Substitutions in a nanobody against a CENP-V/GFA domain-containing protein

The target was a CENP-V/GFA domain-containing protein from Gammaproteobacteria.

Target sequence: MVTGSCICNTIEFEVAGDDFEVVQCHCSKCRRITGSTADAMIVVPRNTLTWIKGLESISTYKSENGGGRSFCGNCGGPLPNEDGDVYWVPAGILNGDYKATVKAHIYVGSKLPWEEIGGSAPQYEENVT

Starting nanobody, numbered sequentially along the chain: QVQLQESGGGLVQAGGSLRLTCALSERKLDNYYLGWFRQPPGKEREFVASLRSSSGSTHYTDSVKGRFTISRDNAENTLYLQMNSLKTEDTAVYYCAALDLPLLISISIKMYWGQGTQVTVSS

Here is the predicted structure of the unmutated complex.
Amino acid sequence: MVTGSCICNTIEFEVAGDDFEVVQCHCSKCRRITGSTADAMIVVPRNTLTWIKGLESISTYKSENGGGRSFCGNCGGPLPNEDGDVYWVPAGILNGDYKATVKAHIYVGSKLPWEEIGGSAPQYEENVT
Amino acid sequence: QVQLQESGGGLVQAGGSLRLTCALSERKLDNYYLGWFRQPPGKEREFVASLRSSSGSTHYTDSVKGRFTISRDNAENTLYLQMNSLKTEDTAVYYCAALDLPLLISISIKMYWGQGTQVTVSS
């Protein structure tokens, strides 16, 4: 099990597993909702994630065209967002020792012009087709 | 389209063993997050065990750790759940599931589910 939390620790969760794949999305919506160069996400089956505490304090934003994000209502920290059969987990909030590999960068056609993407993971102008 | 079919369920006395089998159609298992889930009577479907095809890494819910073993046979496109030292609280409909790991980060990420197989553990 791997644990995660918001920075204020009001909300805690755990995920079954110790080996994850990260996708980084560089589209403008992902940049705006994170305030960063990309959104680094891990996808897990919904039933592998368990909320330990603070579930009632989660705030959720959903856009008109789909997509969404969940945040701590106290500190604003990003949290796993439920999307049908899966959770989208912000990669940066997982604790402890676990293995992670960047699988892909998507929407790199929309990346900030001053960002240089490191590493050897495949880069896609849009989504992986 | 991936289809999954469970088999091997049945009635067994507490302390007994069963082996569940999940056949996957038309796809290699190499790029899947594979798992077993169960739905006890009157409860929501819950996680039991998982296997990451690429690394062979396995994980188990605490209540089955040491008693259940998830494994696979790539040549037969088959996922297994060996269940030992069965308890009455293990009574449930058991489902196998697959999540395609080289998934498009698209609007429609979807798990594939089998139809389920009943396991009943009597005291």

All structures and binding effects described here were predicted, and none was measured.

1. The first variant combined p.Tyr33Trp in CDR1 with p.Ser108Arg in CDR3. Placed in the starting design, the pair seemed favorable to predicted binding. The binder's Trp33 rested against target Pro45 and Thr48, as the smaller tyrosine had, while position 108 made no lasting contact in either form. Elsewhere, binder Leu103 reached target Lys103 and Val128, and binder Arg52 traded a hydrogen bond to the target's Asp19 backbone for contact with Glu21. Both substitutions were kept, though neither could be credited alone.

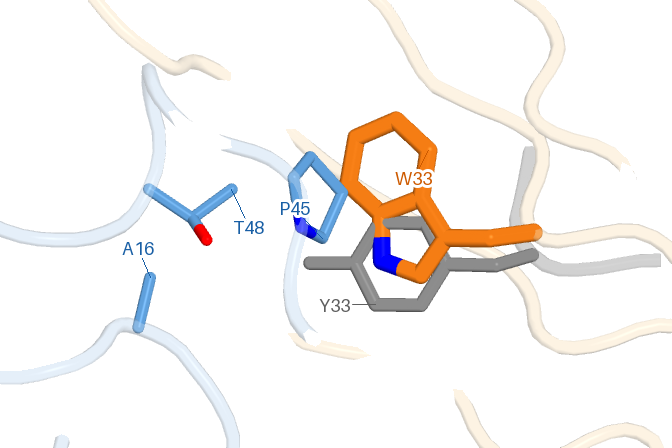
The p.Tyr33Trp site, with the old side chain in gray, the new one in orange, and target Ala16, Pro45 and Thr48 in blue. Dashes in these pictures mark polar contacts in a single prediction; some don't hold up in repeat predictions, and the text doesn't count them.

2. The predicted affinity of the p.Arg52Ile variant, set against the running best, came out ahead. This CDR2 substitution removed a salt bridge to target Glu21, and the isoleucine only grazed that residue and Asp19. However, binder Ser55 regained a hydrogen bond to target Asp19, so the shorter side chain may have helped by letting the loop settle. Ile52 was carried forward.

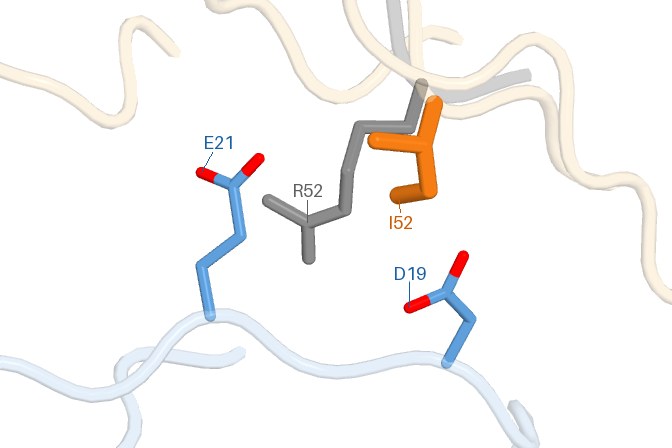
The p.Arg52Ile site with target Asp19 and Glu21.

3. Versus the running best, p.Asn31Asp in CDR1 was predicted to bind worse. The asparagine had hydrogen-bonded to target Lys103. Aspartate formed a salt bridge there instead, but also put negative charge near target Glu21. With a polar contact already in place, the bridge may have added too little to offset that repulsion. Asn31 stayed.

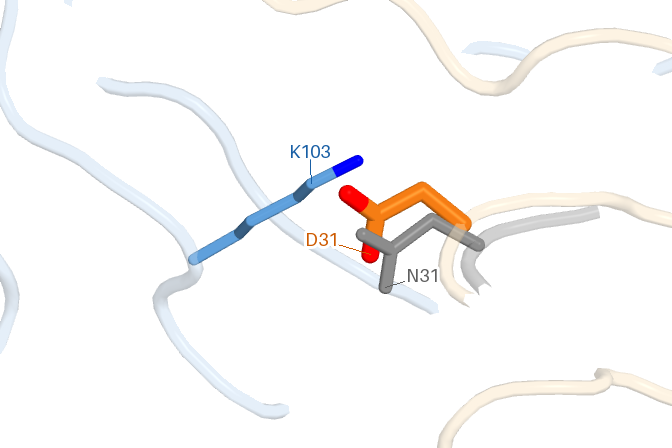
The p.Asn31Asp site with target Lys103.

4. Put simply, p.Ser55Ala in CDR2 with p.Leu101Phe in CDR3 made the modelled binder stick less tightly. Phenylalanine lay against target Val23 and Val43, where leucine had only brushed Glu21 and Val43. Alanine, lacking a hydroxyl, gave up the hydrogen bond to target Asp19. That loss may have outweighed the added packing, though the two were not tested apart. Neither was kept.

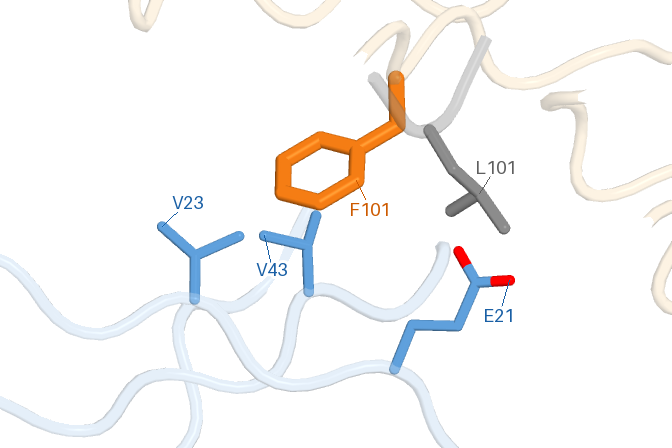
The p.Leu101Phe site with target Glu21, Val23 and Val43.

5. It seemed that p.Leu104Met in CDR3, when placed in the running best, was inconsequential for predicted binding. Leucine had made glancing contact with target Val23, Val43, Trp88 and Asn127, whereas the more flexible methionine settled against Val23 and Ile106. The firmer contact brought no clear benefit, and Leu104 remained.

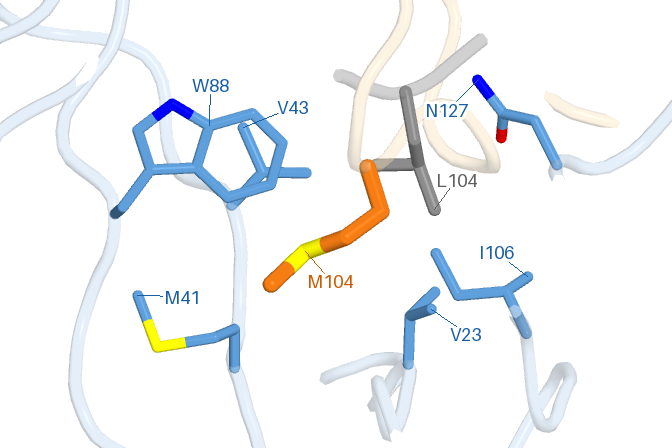
The p.Leu104Met site with target Val23, Val43, Trp88, Ile106 and Asn127.

6. Set against the running best, the computed affinity of the p.Ser57Asp variant came out far behind. This CDR2 serine had leaned on target Asp19 and hydrogen-bonded to it. With aspartate, the binder could not be placed reliably, so its new contacts were unknown. Replacing a hydrogen-bond donor with a carboxylate beside another carboxylate plausibly turned attraction into repulsion. Ser57 stayed.

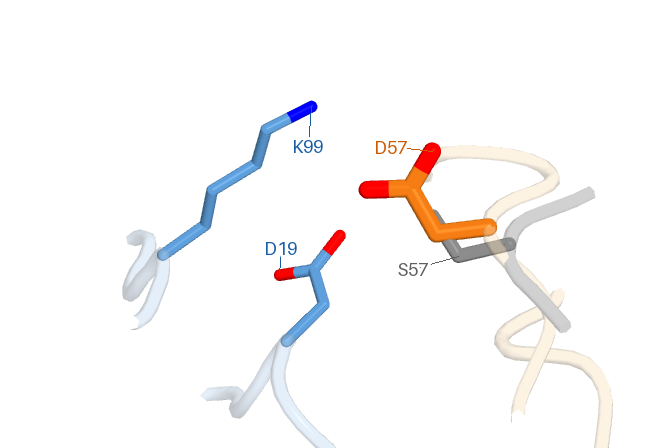
The p.Ser57Asp site with target Asp19 and Lys99.

7. Versus the running best, the CDR3 pair p.Pro102Asp and p.Ile109Val was predicted to bind better. Proline had scarcely reached target Val128, whereas aspartate made a salt bridge with target Lys103. The smaller valine preserved isoleucine's contacts with target Val86 and Trp88. Binder Leu99 also gained target Val43, and binder Ile105 gained Tyr124 and Val128, although binder Ser54 lost its hydrogen bond to Glu21. The salt bridge was a plausible contributor but was not isolated. Both substitutions were carried forward.

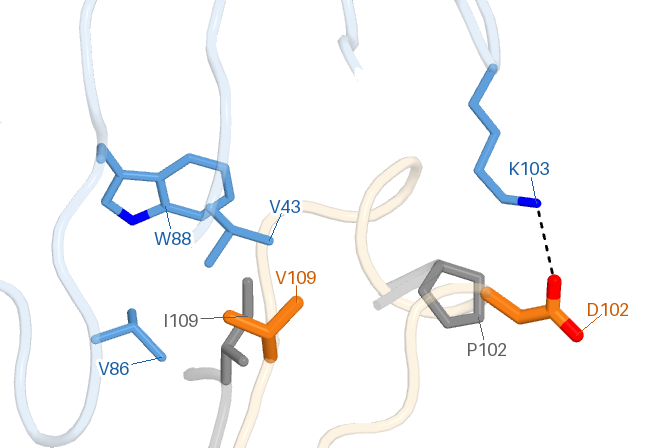
The p.Ile109Val and p.Pro102Asp sites with target Val43, Val86, Trp88 and Lys103.

8. In short, p.Ile105Pro in CDR3 was expected to make the binder hold the target less tightly. Isoleucine had spanned target Ala104, Ile106, Tyr124 and Val128, while proline met only Met41. Binder Leu101 and Leu104 also lost contact with target Glu21 and Val43, respectively. Proline's compact ring restricts the backbone, so it probably both covered less surface and reshaped the loop. Ile105 was retained.

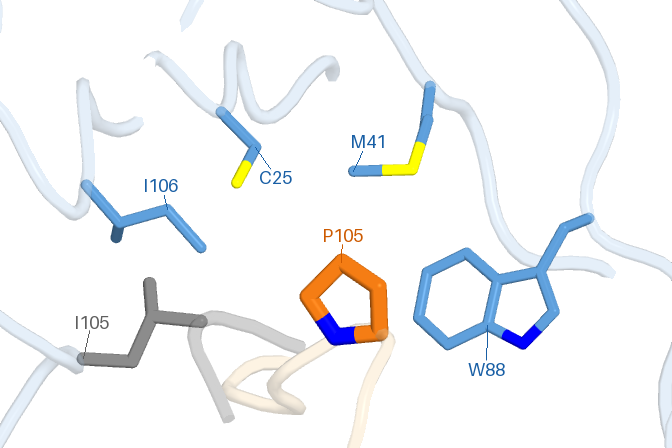
The p.Ile105Pro site, with the old binder laid onto the new pose, and target Cys25, Met41, Trp88 and Ile106.

9. Placed in the running best, p.Leu104Tyr appeared unfavorable to computed binding. By now this leucine nestled among target Glu21, Val23, Val43 and Trp88, and tyrosine kept only Val23 and Trp88. Binder Ile105 exchanged target Tyr124 and Val128 for Asn127, while target Glu21 lost binder Leu101 and regained a hydrogen bond from Ser54. The bulky, rigid ring may have fitted poorly and displaced its neighbors. The substitution was dropped.

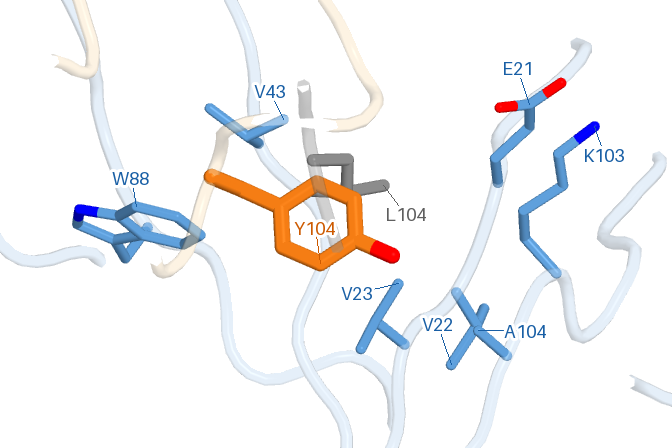
The p.Leu104Tyr site with target Glu21, Val23, Val43 and Trp88.

10. The p.Asn31Asp substitution was tried again, and its predicted affinity came out ahead of the running best. In this binder, now carrying Asp102 and Val109, Asn31 had only skimmed target Glu21 and Lys103. Aspartate again bridged to Lys103 while sitting near Glu21, but unlike in variant 3, it had no hydrogen bond to replace. That difference may explain the reversal, and Asp31 was kept.

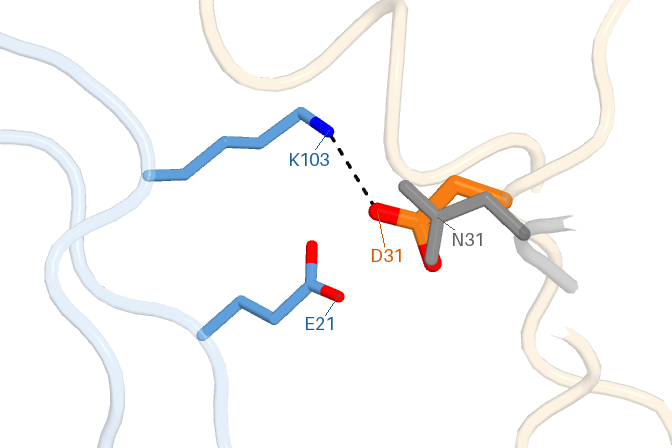
The p.Asn31Asp site with target Glu21 and Lys103.

11. Versus the running best, p.Ser106Asp with p.Val109Asp, both in CDR3, was predicted to bind far worse. Position 106 touched the target only lightly before and after. Binder Val109, however, had sat against target Val43 and Trp88, and aspartate kept just a faint contact with Trp88. Among other shifts, binder Arg45 lost a backbone hydrogen bond to target Asn47, while Leu101 gained one to target Lys103. Placing a charge against a hydrophobic surface was the likeliest cost, though Asp106 may have contributed. Both were discarded.

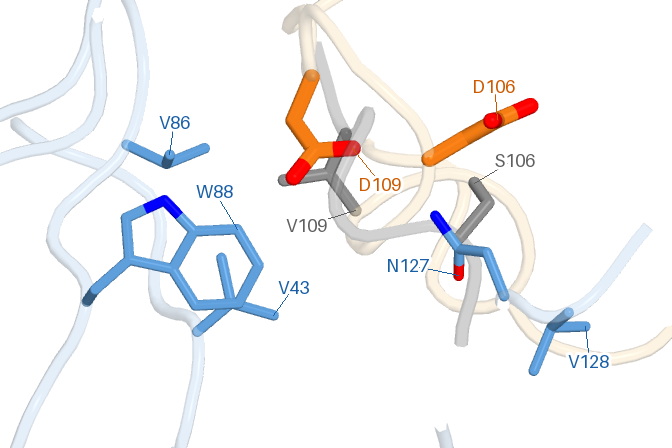
The p.Val109Asp and p.Ser106Asp sites with target Val43, Val86, Trp88, Asn127 and Val128.

12. Put simply, p.Asp31Asn with p.Asp102Ser left the modelled binder sticking about as before. Both salt bridges to target Lys103 disappeared: Asn31 hydrogen-bonded to the lysine instead, and Ser102 hardly reached it. The restored hydrogen bond and relief from repulsion near target Glu21 may have balanced the loss. The running best kept both aspartates.

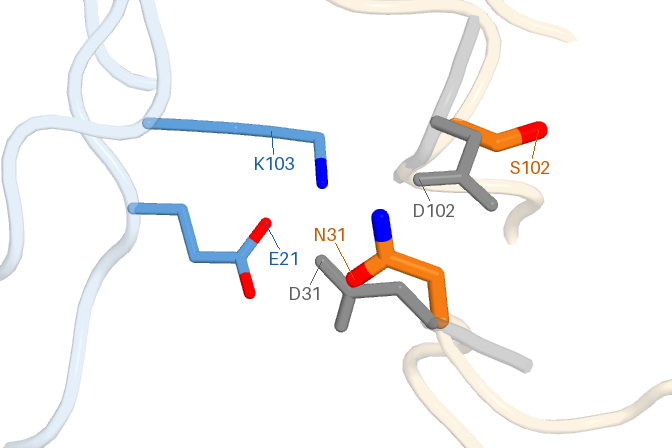
The p.Asp31Asn and p.Asp102Ser sites with target Glu21 and Lys103.

13. It seemed that p.Ser55Thr, introduced into the running best, made little difference to predicted binding. Threonine also carries a hydroxyl, and it maintained the hydrogen bond to target Asp19. This suggested that the hydroxyl was the useful feature and the extra methyl merely tolerated. Ser55 remained.

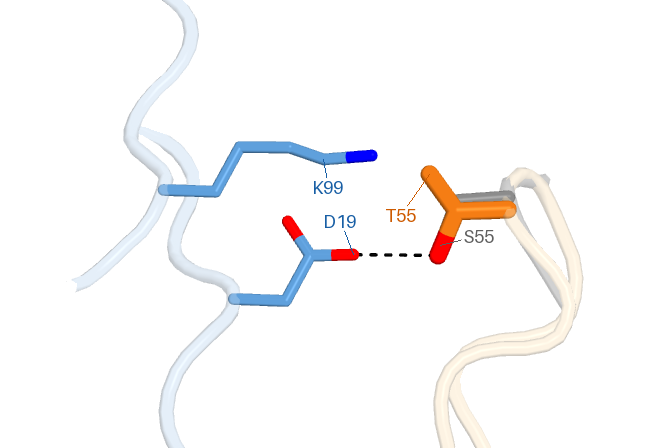
The p.Ser55Thr site with target Asp19 and Lys99.

14. The computed affinity of the variant combining p.Ser54Lys in CDR2 with p.Leu104Met came out ahead of the running best. Methionine held leucine's contacts with target Glu21, Val23, Val43 and Trp88 and extended to Ile42. Lysine gave up serine's hydrogen bond to target Glu21 and sat near the like-charged target Lys103, so its contacts did not explain a gain. Yet methionine alone had been neutral in variant 5, so the benefit may have depended on the lysine or on the intervening substitutions. Both were carried forward.

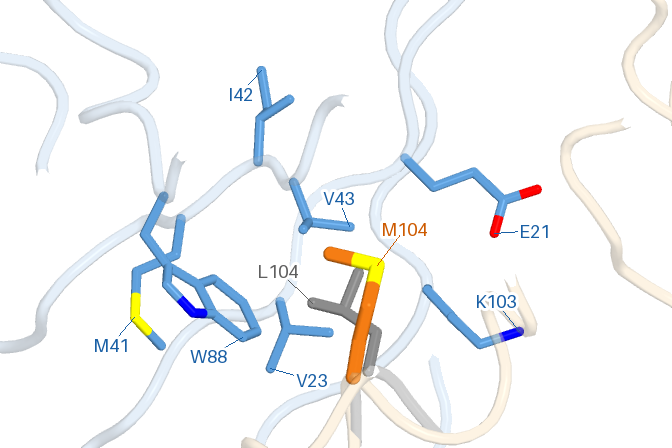
The p.Leu104Met site with target Glu21, Val23, Ile42, Val43 and Trp88.

15. Versus the running best, p.Ser55Asp with p.Ser106Gly was predicted to bind far worse. Binder Ser55 had hydrogen-bonded to target Asp19, and Ser106 had rested on target Val128. No dependable arrangement of the new complex emerged. Repulsion from Asp19 would echo variant 6, but glycine could also have loosened CDR3. Neither substitution was kept.

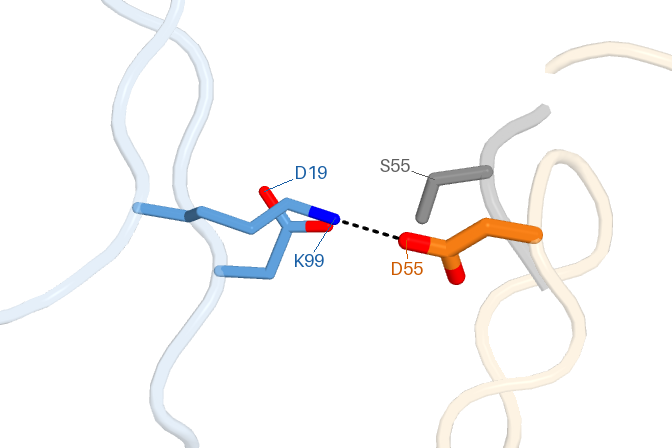
The p.Ser55Asp site with target Asp19 and Lys99.

The overall best was variant 14, predicted to bind far better than the starting nanobody. It carried p.Asn31Asp, p.Tyr33Trp, p.Arg52Ile, p.Ser54Lys, p.Pro102Asp, p.Leu104Met, p.Ser108Arg and p.Ile109Val, and its interface was modelled with confidence.

Final sequence: QVQLQESGGGLVQAGGSLRLTCALSERKLDDYWLGWFRQPPGKEREFVASLISKSGSTHYTDSVKGRFTISRDNAENTLYLQMNSLKTEDTAVYYCAALDLDLMISIRVKMYWGQGTQVTVSS

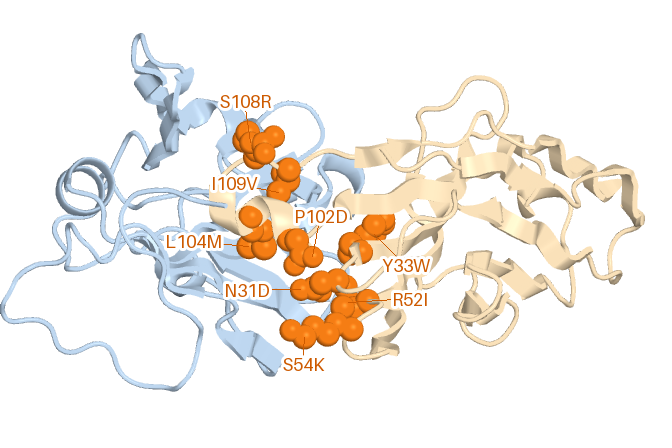
The whole final complex, with the target in pale blue, the binder in pale orange, and side chains that differ from the start as orange spheres.

Against this target, the predictions favored a hydrophobic CDR3 face, with binder Leu99, Met104, Ile107 and Val109 covering the strand surface around target Val23, Val43, Val86 and Trp88. Binder position 104 suited leucine or methionine over tyrosine, 109 accepted valine or isoleucine, and 105 preferred isoleucine, reaching target Tyr124 and Val128, to proline. The binder's aromatic Trp33, Phe37 and Phe47 gathered around target Thr48, although the phenylalanines were never varied.

Among polar contacts, the predictions favored small hydroxyl side chains at binder positions 55 and 57, facing target Asp19. Target Lys103 was served about equally by aspartates at binder positions 31 and 102 or by Asn31 paired with Ser102, and the value of Asp31 depended on its surroundings. The clearest thing to avoid was negative charge beside target Asp19 or against Val43 and Trp88, since every variant with a large predicted loss put an aspartate at one of those sites.